Antibody edits at the strand face of a Paenibacillus WYL domain-containing protein

The binder, an antibody Fv, covers a surface made mostly of beta strands on a WYL domain-containing protein from Paenibacillus. Exposed valine, isoleucine, leucine and alanine side chains lie there among glutamines and a glutamate, with a helix and a loop arginine adjoining them. All structures and effects on binding described here are computed, not measured, and may be mistaken.

Target sequence: MQIQIGQRIEIVYQDRSGKITQRIIDVNGIRNGRIRATCLRNGAPRVFLYNNILAWQPVNKGGAIA

Starting design: VH: QVQLVQSGAEVKKPGSSVKVSCKASGGTFNGLAVSWVRQAPGQGLEWMGWIFPLRGTANYAQKFQGRVIITADESSNTAYMELNSLKSEDTAVYYCAKTLPRNREDKYGGFTFALGIWGQGTMVTVSS VL: DIVLTQTPLSLPVSLGDQASISCRSSQSLLNDFGVNELHWYLQKPGQSPKLLIYKASYRYSGVPDRFSGSGSGTDFTLKISRVEAEDLGVYFCSQSELSKPITFGAGTKLELK

Here is the predicted structure of the unmutated complex.
Amino acid sequence: MQIQIGQRIEIVYQDRSGKITQRIIDVNGIRNGRIRATCLRNGAPRVFLYNNILAWQPVNKGGAIA
Amino acid sequence: QVQLVQSGAEVKKPGSSVKVSCKASGGTFNGLAVSWVRQAPGQGLEWMGWIFPLRGTANYAQKFQGRVIITADESSNTAYMELNSLKSEDTAVYYCAKTLPRNREDKYGGFTFALGIWGQGTMVTVSS
Amino acid sequence: DIVLTQTPLSLPVSLGDQASISCRSSQSLLNDFGVNELHWYLQKPGQSPKLLIYKASYRYSGVPDRFSGSGSGTDFTLKISRVEAEDLGVYFCSQSELSKPITFGAGTKLELK
């Protein structure tokens, strides 16, 4: 339902150029329509605009590989 | 299980417009994209565009840019495709299809953009 | 746009045969997660397309295990180990690279000899 701090989520994100990307992020902070997150792929911090998230869903932490 | 039910067949004259609806039932659009794909008689599949219903953000294949409008009404779980300035070449079956939810056996379990659930199709015939 | 080339375009078979369909992409479909965004659909006569294989090799729910997908990058294959009557129809490969239009192969008609 709502994105929460501490969640691992997958997002479909549209950047300023209009490019659409898919990312898995750990949510570290949510304020004023901005999500501070760590990108799982490279461990780097990044800020995502909530309104530019086109789709999202929770990801199970622990990464069960089945 | 989510099902997609489309509006009925239409017969149109050249130069007119058509608006096809696609209603989701038994589930939700959240976290999913909806594509529109058409198939002219005896031909292959042609992607027209998609929409992410969460924000109502749509993208179109270049061929249809300027003639197609794809929208979604999240409150009714319905997506729409409107095609303007119809020509006889637009005679086709129009399908809505949506992506699967994720988290099957994949390592990161990401969104798949495979079209997992398809509507029954809507025949649009454009003739004088 | 990414072009997908399917071969053969027509594949006559007898029931019980093994069938193999190729899809070649004009660009690599391997994404940053190490996943190929290539999918296979079957359209039986008079029906909507149905998803068979997604991400090159994962069978969709309810798809029999006689269907298998393989390949990576630009070259992909769908195999049917023992063709049954319900398998007849047109097979399409498709790609869904983000930031680009979804495209389909021209289709392969699997039909009885």

Residues are numbered sequentially along each chain, not by an antibody scheme, and binder residues are marked heavy or light. At the start, heavy CDR-H2 lies over target Leu54 and reaches the helix at Tyr50 and Asn51. Heavy CDR-H3 crosses target Glu10, Val12 and Ala55 to Gln57, while the light chain covers target Ile20 to Gln22 and Arg41. Each candidate is made from the running best, initially this starting design, and compared with it.

1. The first candidate combines heavy G110L in CDR-H3 with light D32E in CDR-L1. Heavy Gly110 only grazes target Glu10, while light Asp32 rests against target Arg41 and hydrogen-bonds to it through its own backbone. Predicted affinity increases, and both edits enter the running best. Heavy Leu110 now lies against target Glu10 and Ile24, and the backbone of heavy Gly109 gains a hydrogen bond to target Gln57. Light Glu32 forms a salt bridge with target Arg41 in place of the backbone bond. Leucine probably covers surface that glycine leaves open, and the longer acid may reach the arginine more easily, but this comparison cannot divide the credit.

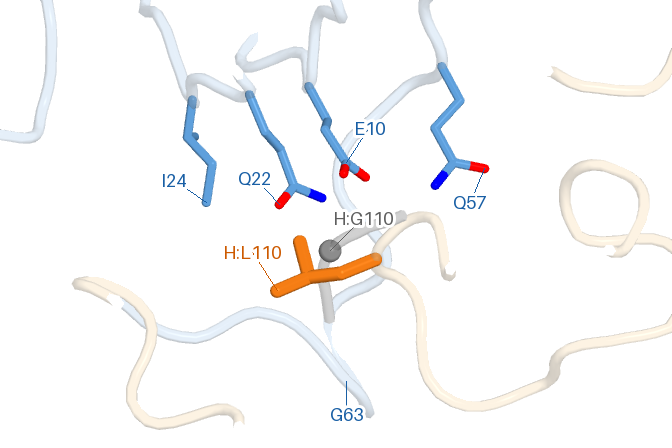
Heavy G110L is shown with the old residue in gray, the new one in orange, and target residues including Glu10, Ile24 and Gln57 in blue. Each close-up shows one of several predicted models, with close polar atoms joined by dashes; some don't hold up in repeat predictions, and the text doesn't count them.

2. Heavy L110G is paired with light E37Q in CDR-L1. Heavy Leu110 contacts target Glu10 and Ile24, whereas light Glu37 has no lasting contact with the target. The candidate scores below the running best and is dropped. The glycine merely brushes target Glu10 and Gln57, and light Gln37 stays out of the interface. Heavy Gly109 also loses its bond to target Gln57, and light Phe33 its contact with target Arg23. Removing the leucine is the likelier cause, although an effect of neutralizing light Glu37 cannot be excluded.

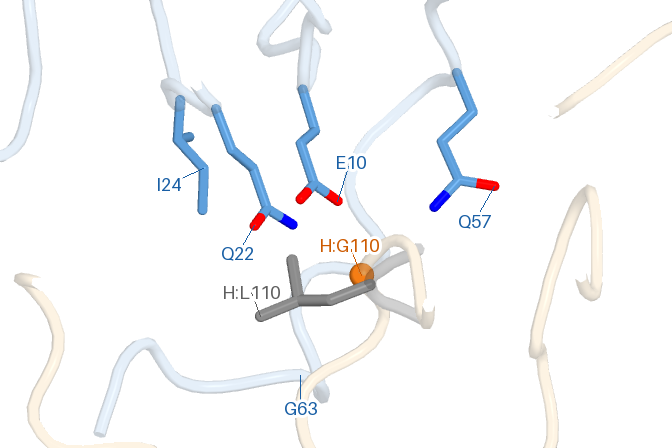
Heavy L110G appears with target Glu10, Gln22, Ile24 and Gln57.

3. Here heavy L110G comes with light Y58N in CDR-L2. The leucine sits on target Glu10 and Ile24, and the tyrosine has no consistent partner on the target. Predicted affinity decreases, so neither edit is kept. Heavy Gly110 again makes only glancing contact with target Glu10 and Gln57, and light Asn58 finds no partner. A similar loss with two different light-chain edits points toward the missing leucine side chain, though neither candidate isolates it.

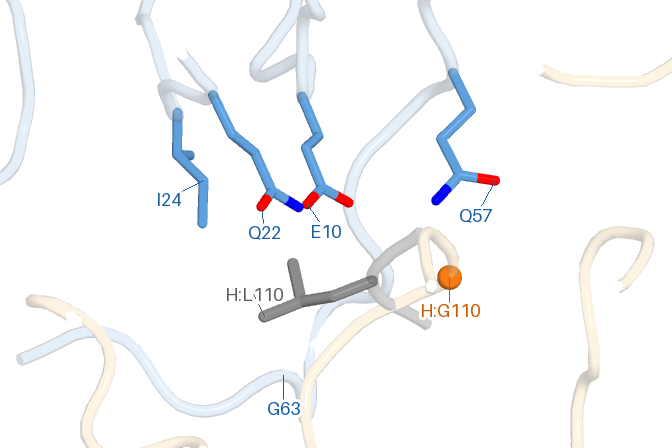
Target Glu10, Gln22, Ile24 and Gln57 are drawn around heavy L110G.

4. Heavy R102L replaces a CDR-H3 arginine that hydrogen-bonds to the backbone of target Trp56. Predicted affinity is about unchanged, and the running best keeps its arginine. Heavy Leu102 has no side-chain donor for that bond and only skims target Gln57. The bond appears to be worth little overall, as often happens when water can satisfy the same polar groups.

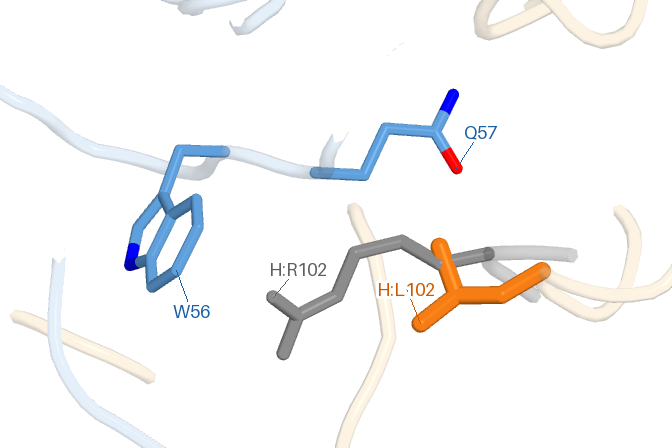
Heavy R102L is seen beside target Trp56 and Gln57.

5. Two CDR-H3 edits come together, heavy P101G and heavy Y108S. The proline makes no regular target contact, and the tyrosine just reaches target Gly63 and Ala64. This candidate scores above the running best and replaces it. Neither new residue holds a contact with the target, so the contacts do not explain the gain. Releasing the proline's backbone constraint or removing a bulky ring might let the loop settle more comfortably, but either edit could be responsible.

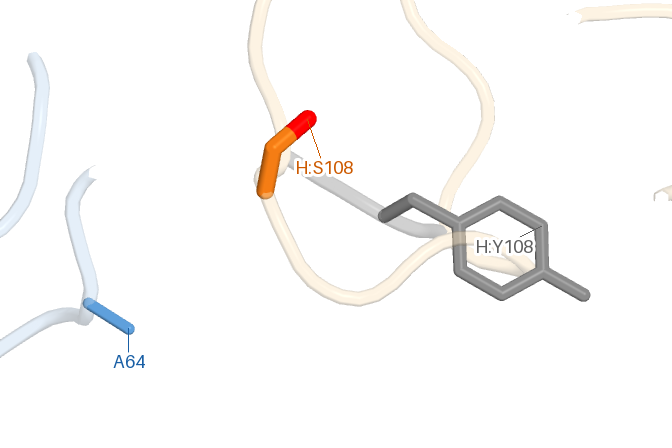
Heavy Y108S is shown near target Ala64, with the old binder laid onto the new pose.

6. The edit is heavy R102Q. In the current running best, heavy Arg102 leans on target Gln57 and hydrogen-bonds to it. The two designs score about level, and the edit is not carried forward. Glutamine stays against target Gln57 without the hydrogen bond. Together with the leucine result, this suggests that neither positive charge nor a particular side-chain bond matters much at heavy position 102.

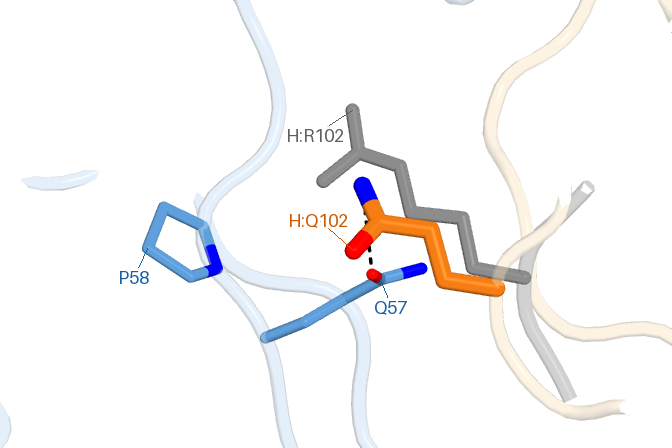
Heavy R102Q appears with target Gln57 and Pro58.

7. This candidate carries heavy R55V in CDR-H2 and heavy L110I. Heavy Arg55 hydrogen-bonds to the backbone of target Tyr50 and Ile53 and lies along target Tyr50, Asn51 and Leu54; heavy Leu110 covers target Glu10 and Ile24. Predicted affinity decreases sharply, and both edits are discarded. Valine retains only the contact with target Leu54, and isoleucine hardly reaches the leucine's two partners. Heavy Phe52 picks up target Ala55, while light Glu32 loses its packing against target Arg41. Valine lacks the arginine's reach and hydrogen-bond donors, and isoleucine branches closer to the backbone than leucine, so both changes plausibly contribute.

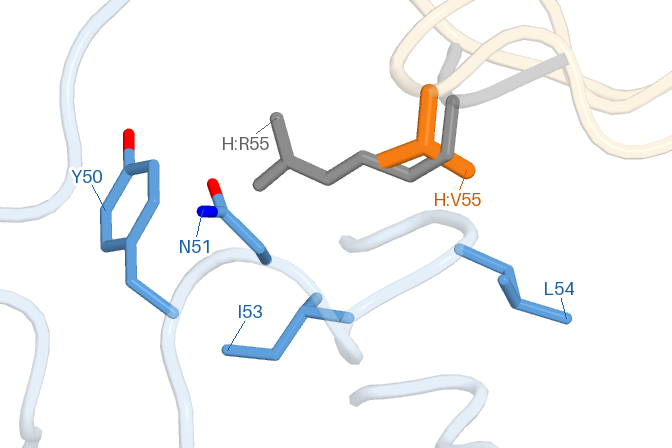
Heavy R55V is drawn with target Tyr50, Asn51, Ile53 and Leu54.

8. Heavy L54F in CDR-H2 is combined with heavy L110Q. Heavy Leu54 touches the target's own Leu54, and heavy Leu110 touches target Glu10 and Ile24. The result scores far below the running best, which stands. The new phenylalanine meets target Tyr50 and Trp56 instead of Leu54, and the glutamine only brushes target Glu10 and Gln22. Heavy Gly109 loses its bond to target Gln57, heavy Phe111 comes off target Ala55, and light Phe33 comes off target Ile24. Losses this widespread suggest a disturbed fit, which could stem from the larger ring, the polar replacement for leucine, or both.

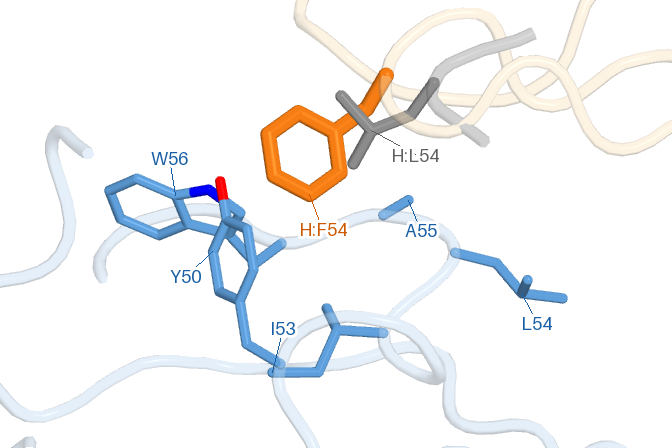
Heavy L54F is shown among target residues including Tyr50, Leu54 and Trp56.

9. The edits are heavy F111D in CDR-H3 and light L98I in CDR-L3. Heavy Phe111 spans target Glu10, Val12, Ala55, Trp56 and Gln57, with its backbone bonded to Glu10, and light Leu98 lies along target Ile20, Thr21 and Gln22. There is a large decrease in predicted affinity, and the candidate is set aside. The aspartate adds hydrogen bonds to target Gln22 and Gln57, but leaves Val12, Ala55 and Trp56 and brings a negative charge close to Glu10. Light Ile98 trades target Gln22 for Val12. Heavy Gly109 loses its bond to target Gln57, while heavy Arg102 gains one to the backbone of target Pro58. Lost hydrophobic contact and charge repulsion probably outweigh the new bonds, though the light-chain edit may share the cost.

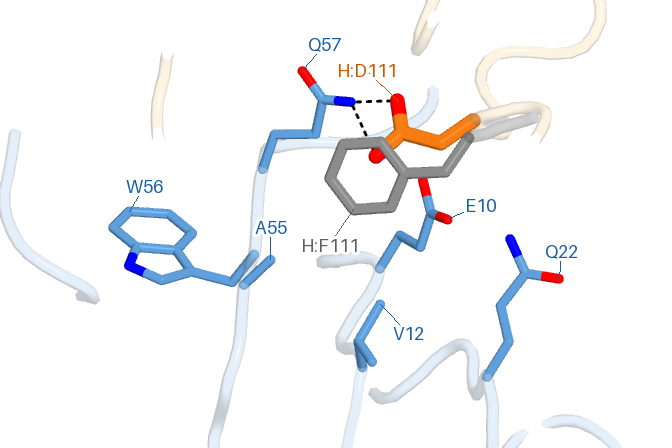
Heavy F111D appears with target Glu10, Val12, Gln22 and Ala55 to Gln57.

10. Heavy F113I changes a CDR-H3 phenylalanine that rests on target Val12 and Gln22. Predicted affinity decreases steeply, so the phenylalanine stays. Isoleucine holds no stable contact with the target. Hydrophobic character alone seems insufficient here, and the shorter, branched side chain probably cannot span the distance that the ring does. A residue with a small footprint can thus matter greatly in the predictions.

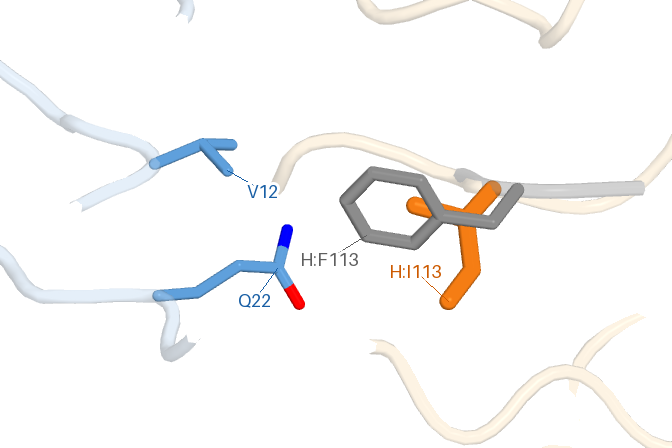
Heavy F113I is seen with target Val12 and Gln22.

11. Heavy L110G is joined by light F33L in CDR-L1. Both old residues touch target Ile24, with heavy Leu110 also on target Glu10 and light Phe33 also on target Gln22. The pair scores far below the running best and is not adopted. Glycine scarcely touches target Glu10, light Leu33 has no dependable contact, and the bond from heavy Gly109 to target Gln57 disappears. Uncovering target Ile24 from both chains is a plausible cause, but the share of each edit is unknown.

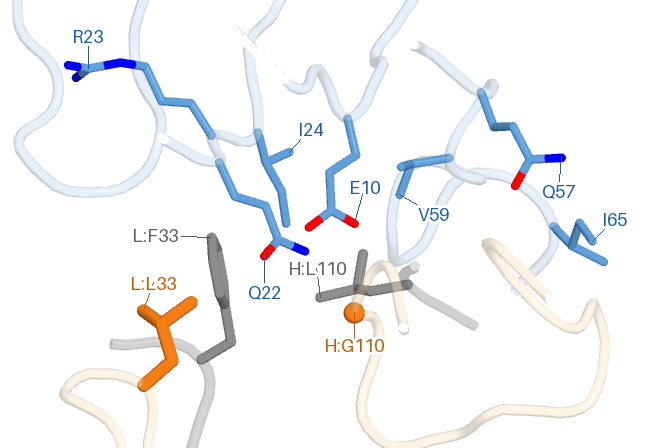
Light F33L and heavy L110G are drawn with target residues including Glu10, Gln22, Ile24 and Gln57.

12. Heavy L32S in CDR-H1 accompanies heavy R55Y. Heavy Leu32 lightly touches target Val12 and Ala55, while heavy Arg55 bonds to the backbone of target Tyr50 and Ile53 and contacts target Tyr50, Asn51 and Leu54. Predicted affinity decreases greatly, leaving the running best unchanged. Serine makes no lasting contact. Tyrosine keeps the bond to target Ile53 and lies against Ile53 and Leu54, but no longer engages the helix, and heavy Leu54 separates from target Leu54. As with valine, losing the helix may be costly, since arginine can donate to separate backbone carbonyls at once. Both replacements come with a second edit, however, so neither isolates the arginine's contribution.

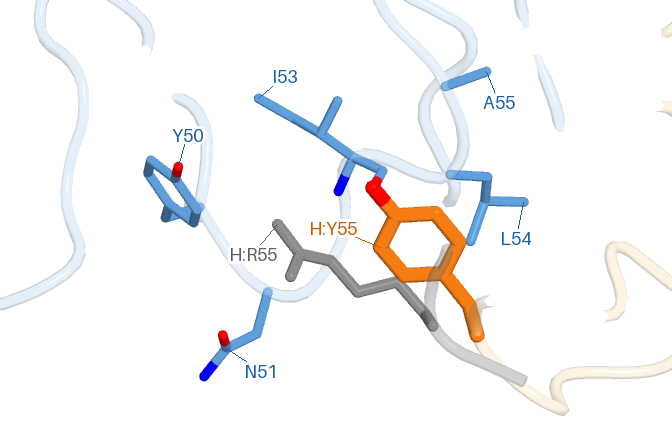
Heavy R55Y is shown beside target Tyr50, Asn51 and Ile53 to Ala55.

13. Heavy L110G is now made alone, removing the side chain that meets target Glu10 and Ile24. The candidate scores far below the running best, and leucine is retained. Glycine only grazes target Glu10 and Gln22. Heavy Gly109 loses its bond to target Gln57, light Phe33 leaves target Ile24, and light Ser99 leaves target Lys19. A new contact from heavy Phe52 to target Ala55 and a backbone bond from heavy Arg102 to target Gln57 do not compensate. This isolates the leucine's importance, which probably comes from both its own packing and its support of neighboring contacts. It also means the loss in candidate 11 says little about light F33L.

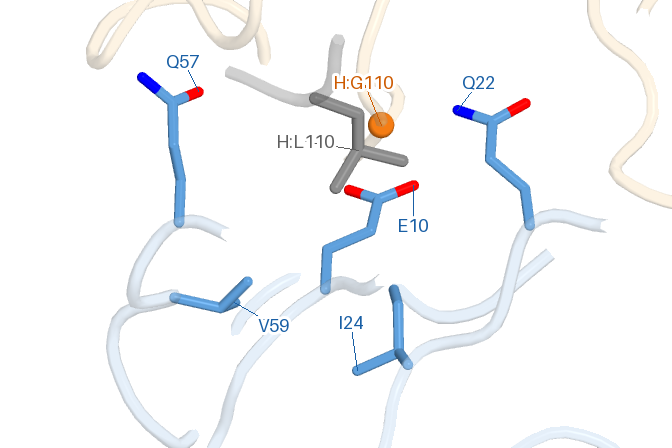
Heavy L110G appears with target Glu10, Gln22, Ile24, Gln57 and Val59.

14. Heavy F111H exchanges one ring for another where phenylalanine covers target Glu10, Val12 and Ala55 to Gln57. Predicted affinity decreases by a wide margin, and the edit is rejected. The histidine's backbone bonds to target Glu10 and Gln22, but its packing is confined to Glu10. As with aspartate, heavy Gly109 loses its bond to target Gln57 and heavy Arg102 gains one to the backbone of target Pro58. The shared pattern suggests that this site needs a large nonpolar side chain, and that a smaller polar one is costly even without charge repulsion.

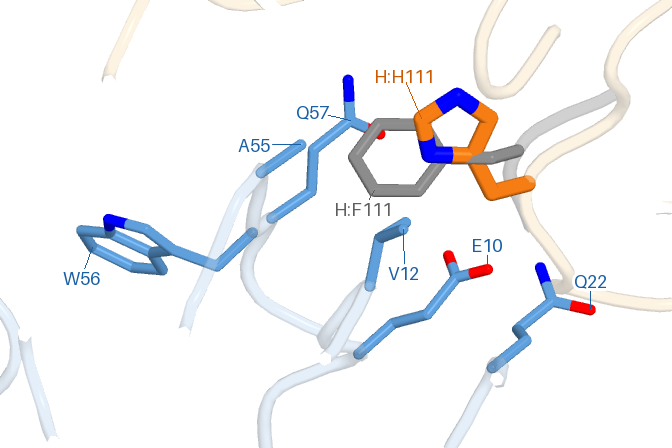
Target Glu10, Val12, Gln22 and Ala55 to Gln57 are drawn around heavy F111H.

15. Light F33Y adds a hydroxyl to the ring that sits on target Gln22 and Ile24. The candidate scores below the running best and is not kept. Tyrosine hydrogen-bonds to the backbone of target Gln22 and Ile24 and contacts target Arg23, Ile24 and Ile65. These richer contacts do not account for the decline. Possibly the new bonds fail to repay the cost of stripping water from the hydroxyl and repositioning the ring.

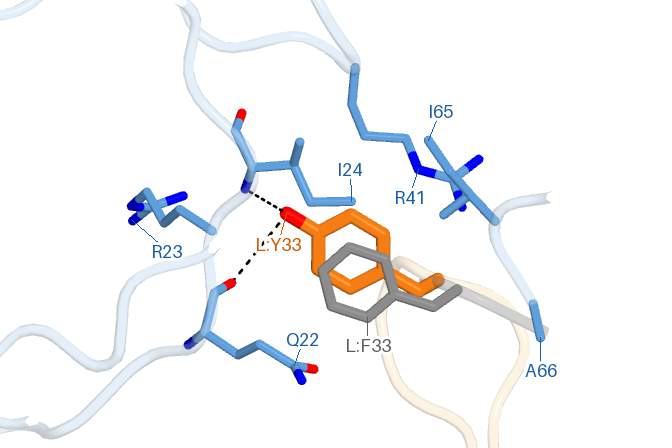
Light F33Y is shown with target residues including Gln22, Arg23, Ile24 and Ile65.

16. Light F33V puts a small branched side chain in place of the same ring on target Gln22 and Ile24. Predicted affinity decreases, and phenylalanine remains. Valine still touches both residues and adds target Arg23, so the set of partners again offers no explanation. It may simply bury less surface. With the tyrosine result, this suggests a preference for a side chain that is both broad and nonpolar.

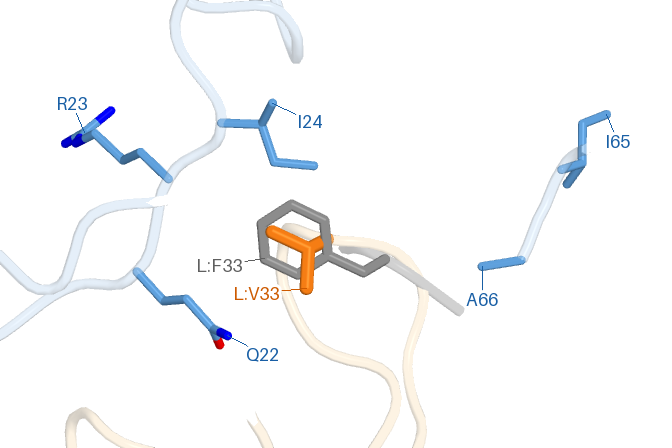
Light F33V appears beside target Gln22, Arg23, Ile24, Ile65 and Ala66.

17. Heavy P53L alters a CDR-H2 proline that has no persistent target contact and lies between the interface residues heavy Phe52 and Leu54. Predicted affinity increases, making this candidate the running best. The leucine also stays off the target, but nearby heavy Arg55 gains a hydrogen bond to target Asn51 and gives up its contact with target Leu54. The benefit is probably indirect, with the loss of proline letting the loop present the arginine more favorably to the helix.

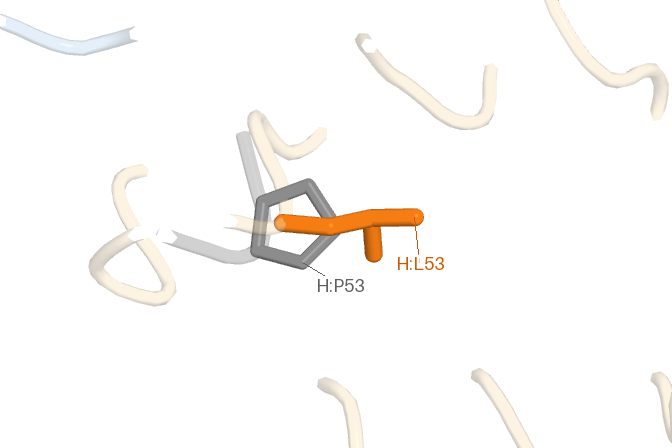
Heavy P53L is shown with no target residue close enough to be drawn.

The best design overall is candidate 17, with this sequence: VH: QVQLVQSGAEVKKPGSSVKVSCKASGGTFNGLAVSWVRQAPGQGLEWMGWIFLLRGTANYAQKFQGRVIITADESSNTAYMELNSLKSEDTAVYYCAKTLGRNREDKSGLFTFALGIWGQGTMVTVSS VL: DIVLTQTPLSLPVSLGDQASISCRSSQSLLNEFGVNELHWYLQKPGQSPKLLIYKASYRYSGVPDRFSGSGSGTDFTLKISRVEAEDLGVYFCSQSELSKPITFGAGTKLELK

It carries heavy P53L, P101G, Y108S and G110L together with light D32E. Its predicted affinity is far above that of the starting design, and its interface is modelled with confidence.

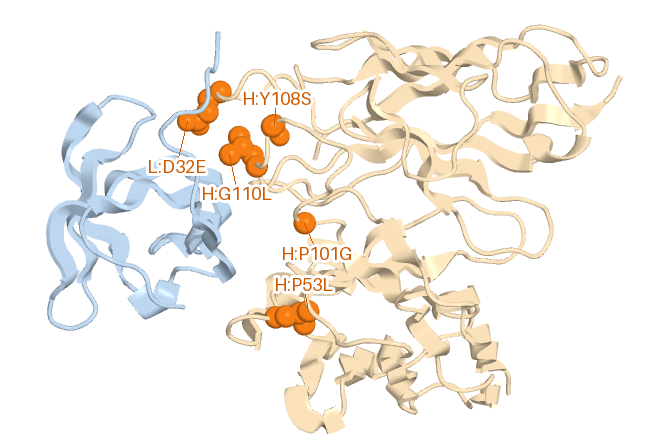
The whole final complex is shown with the target in pale blue, the binder in pale orange, and the side chains that differ from the start as orange spheres.

The predictions favor large, well-fitted nonpolar side chains across the target's strands. The clearest cases are heavy Phe111 over target Val12 and Ala55 to Gln57, heavy Phe113 on target Val12, and heavy Leu110 on target Glu10 and Ile24. Light position 33 prefers phenylalanine to tyrosine or valine along target Gln22 to Ile24. Heavy Phe52, heavy Leu54 and light Leu98 extend this cover, although none is tested alone.

Around that core, the favored designs use long charged side chains: heavy Arg55 toward target Asn51 and the backbone of Tyr50 and Ile53, and light Glu32 toward target Arg41. The evidence for both comes from paired edits. Heavy position 102 accepts leucine or glutamine with little predicted change. Positions outside direct contact also deserve attention, since two of the gains involve replacing a loop proline that does not engage the target.

The predictions argue against stripping the side chain from heavy position 110, placing a polar or acidic residue at heavy position 111, and shortening heavy position 113. They also disfavor trading nonpolar coverage for extra hydrogen bonds, and show that even conservative-looking substitutions in the core can carry a large predicted cost.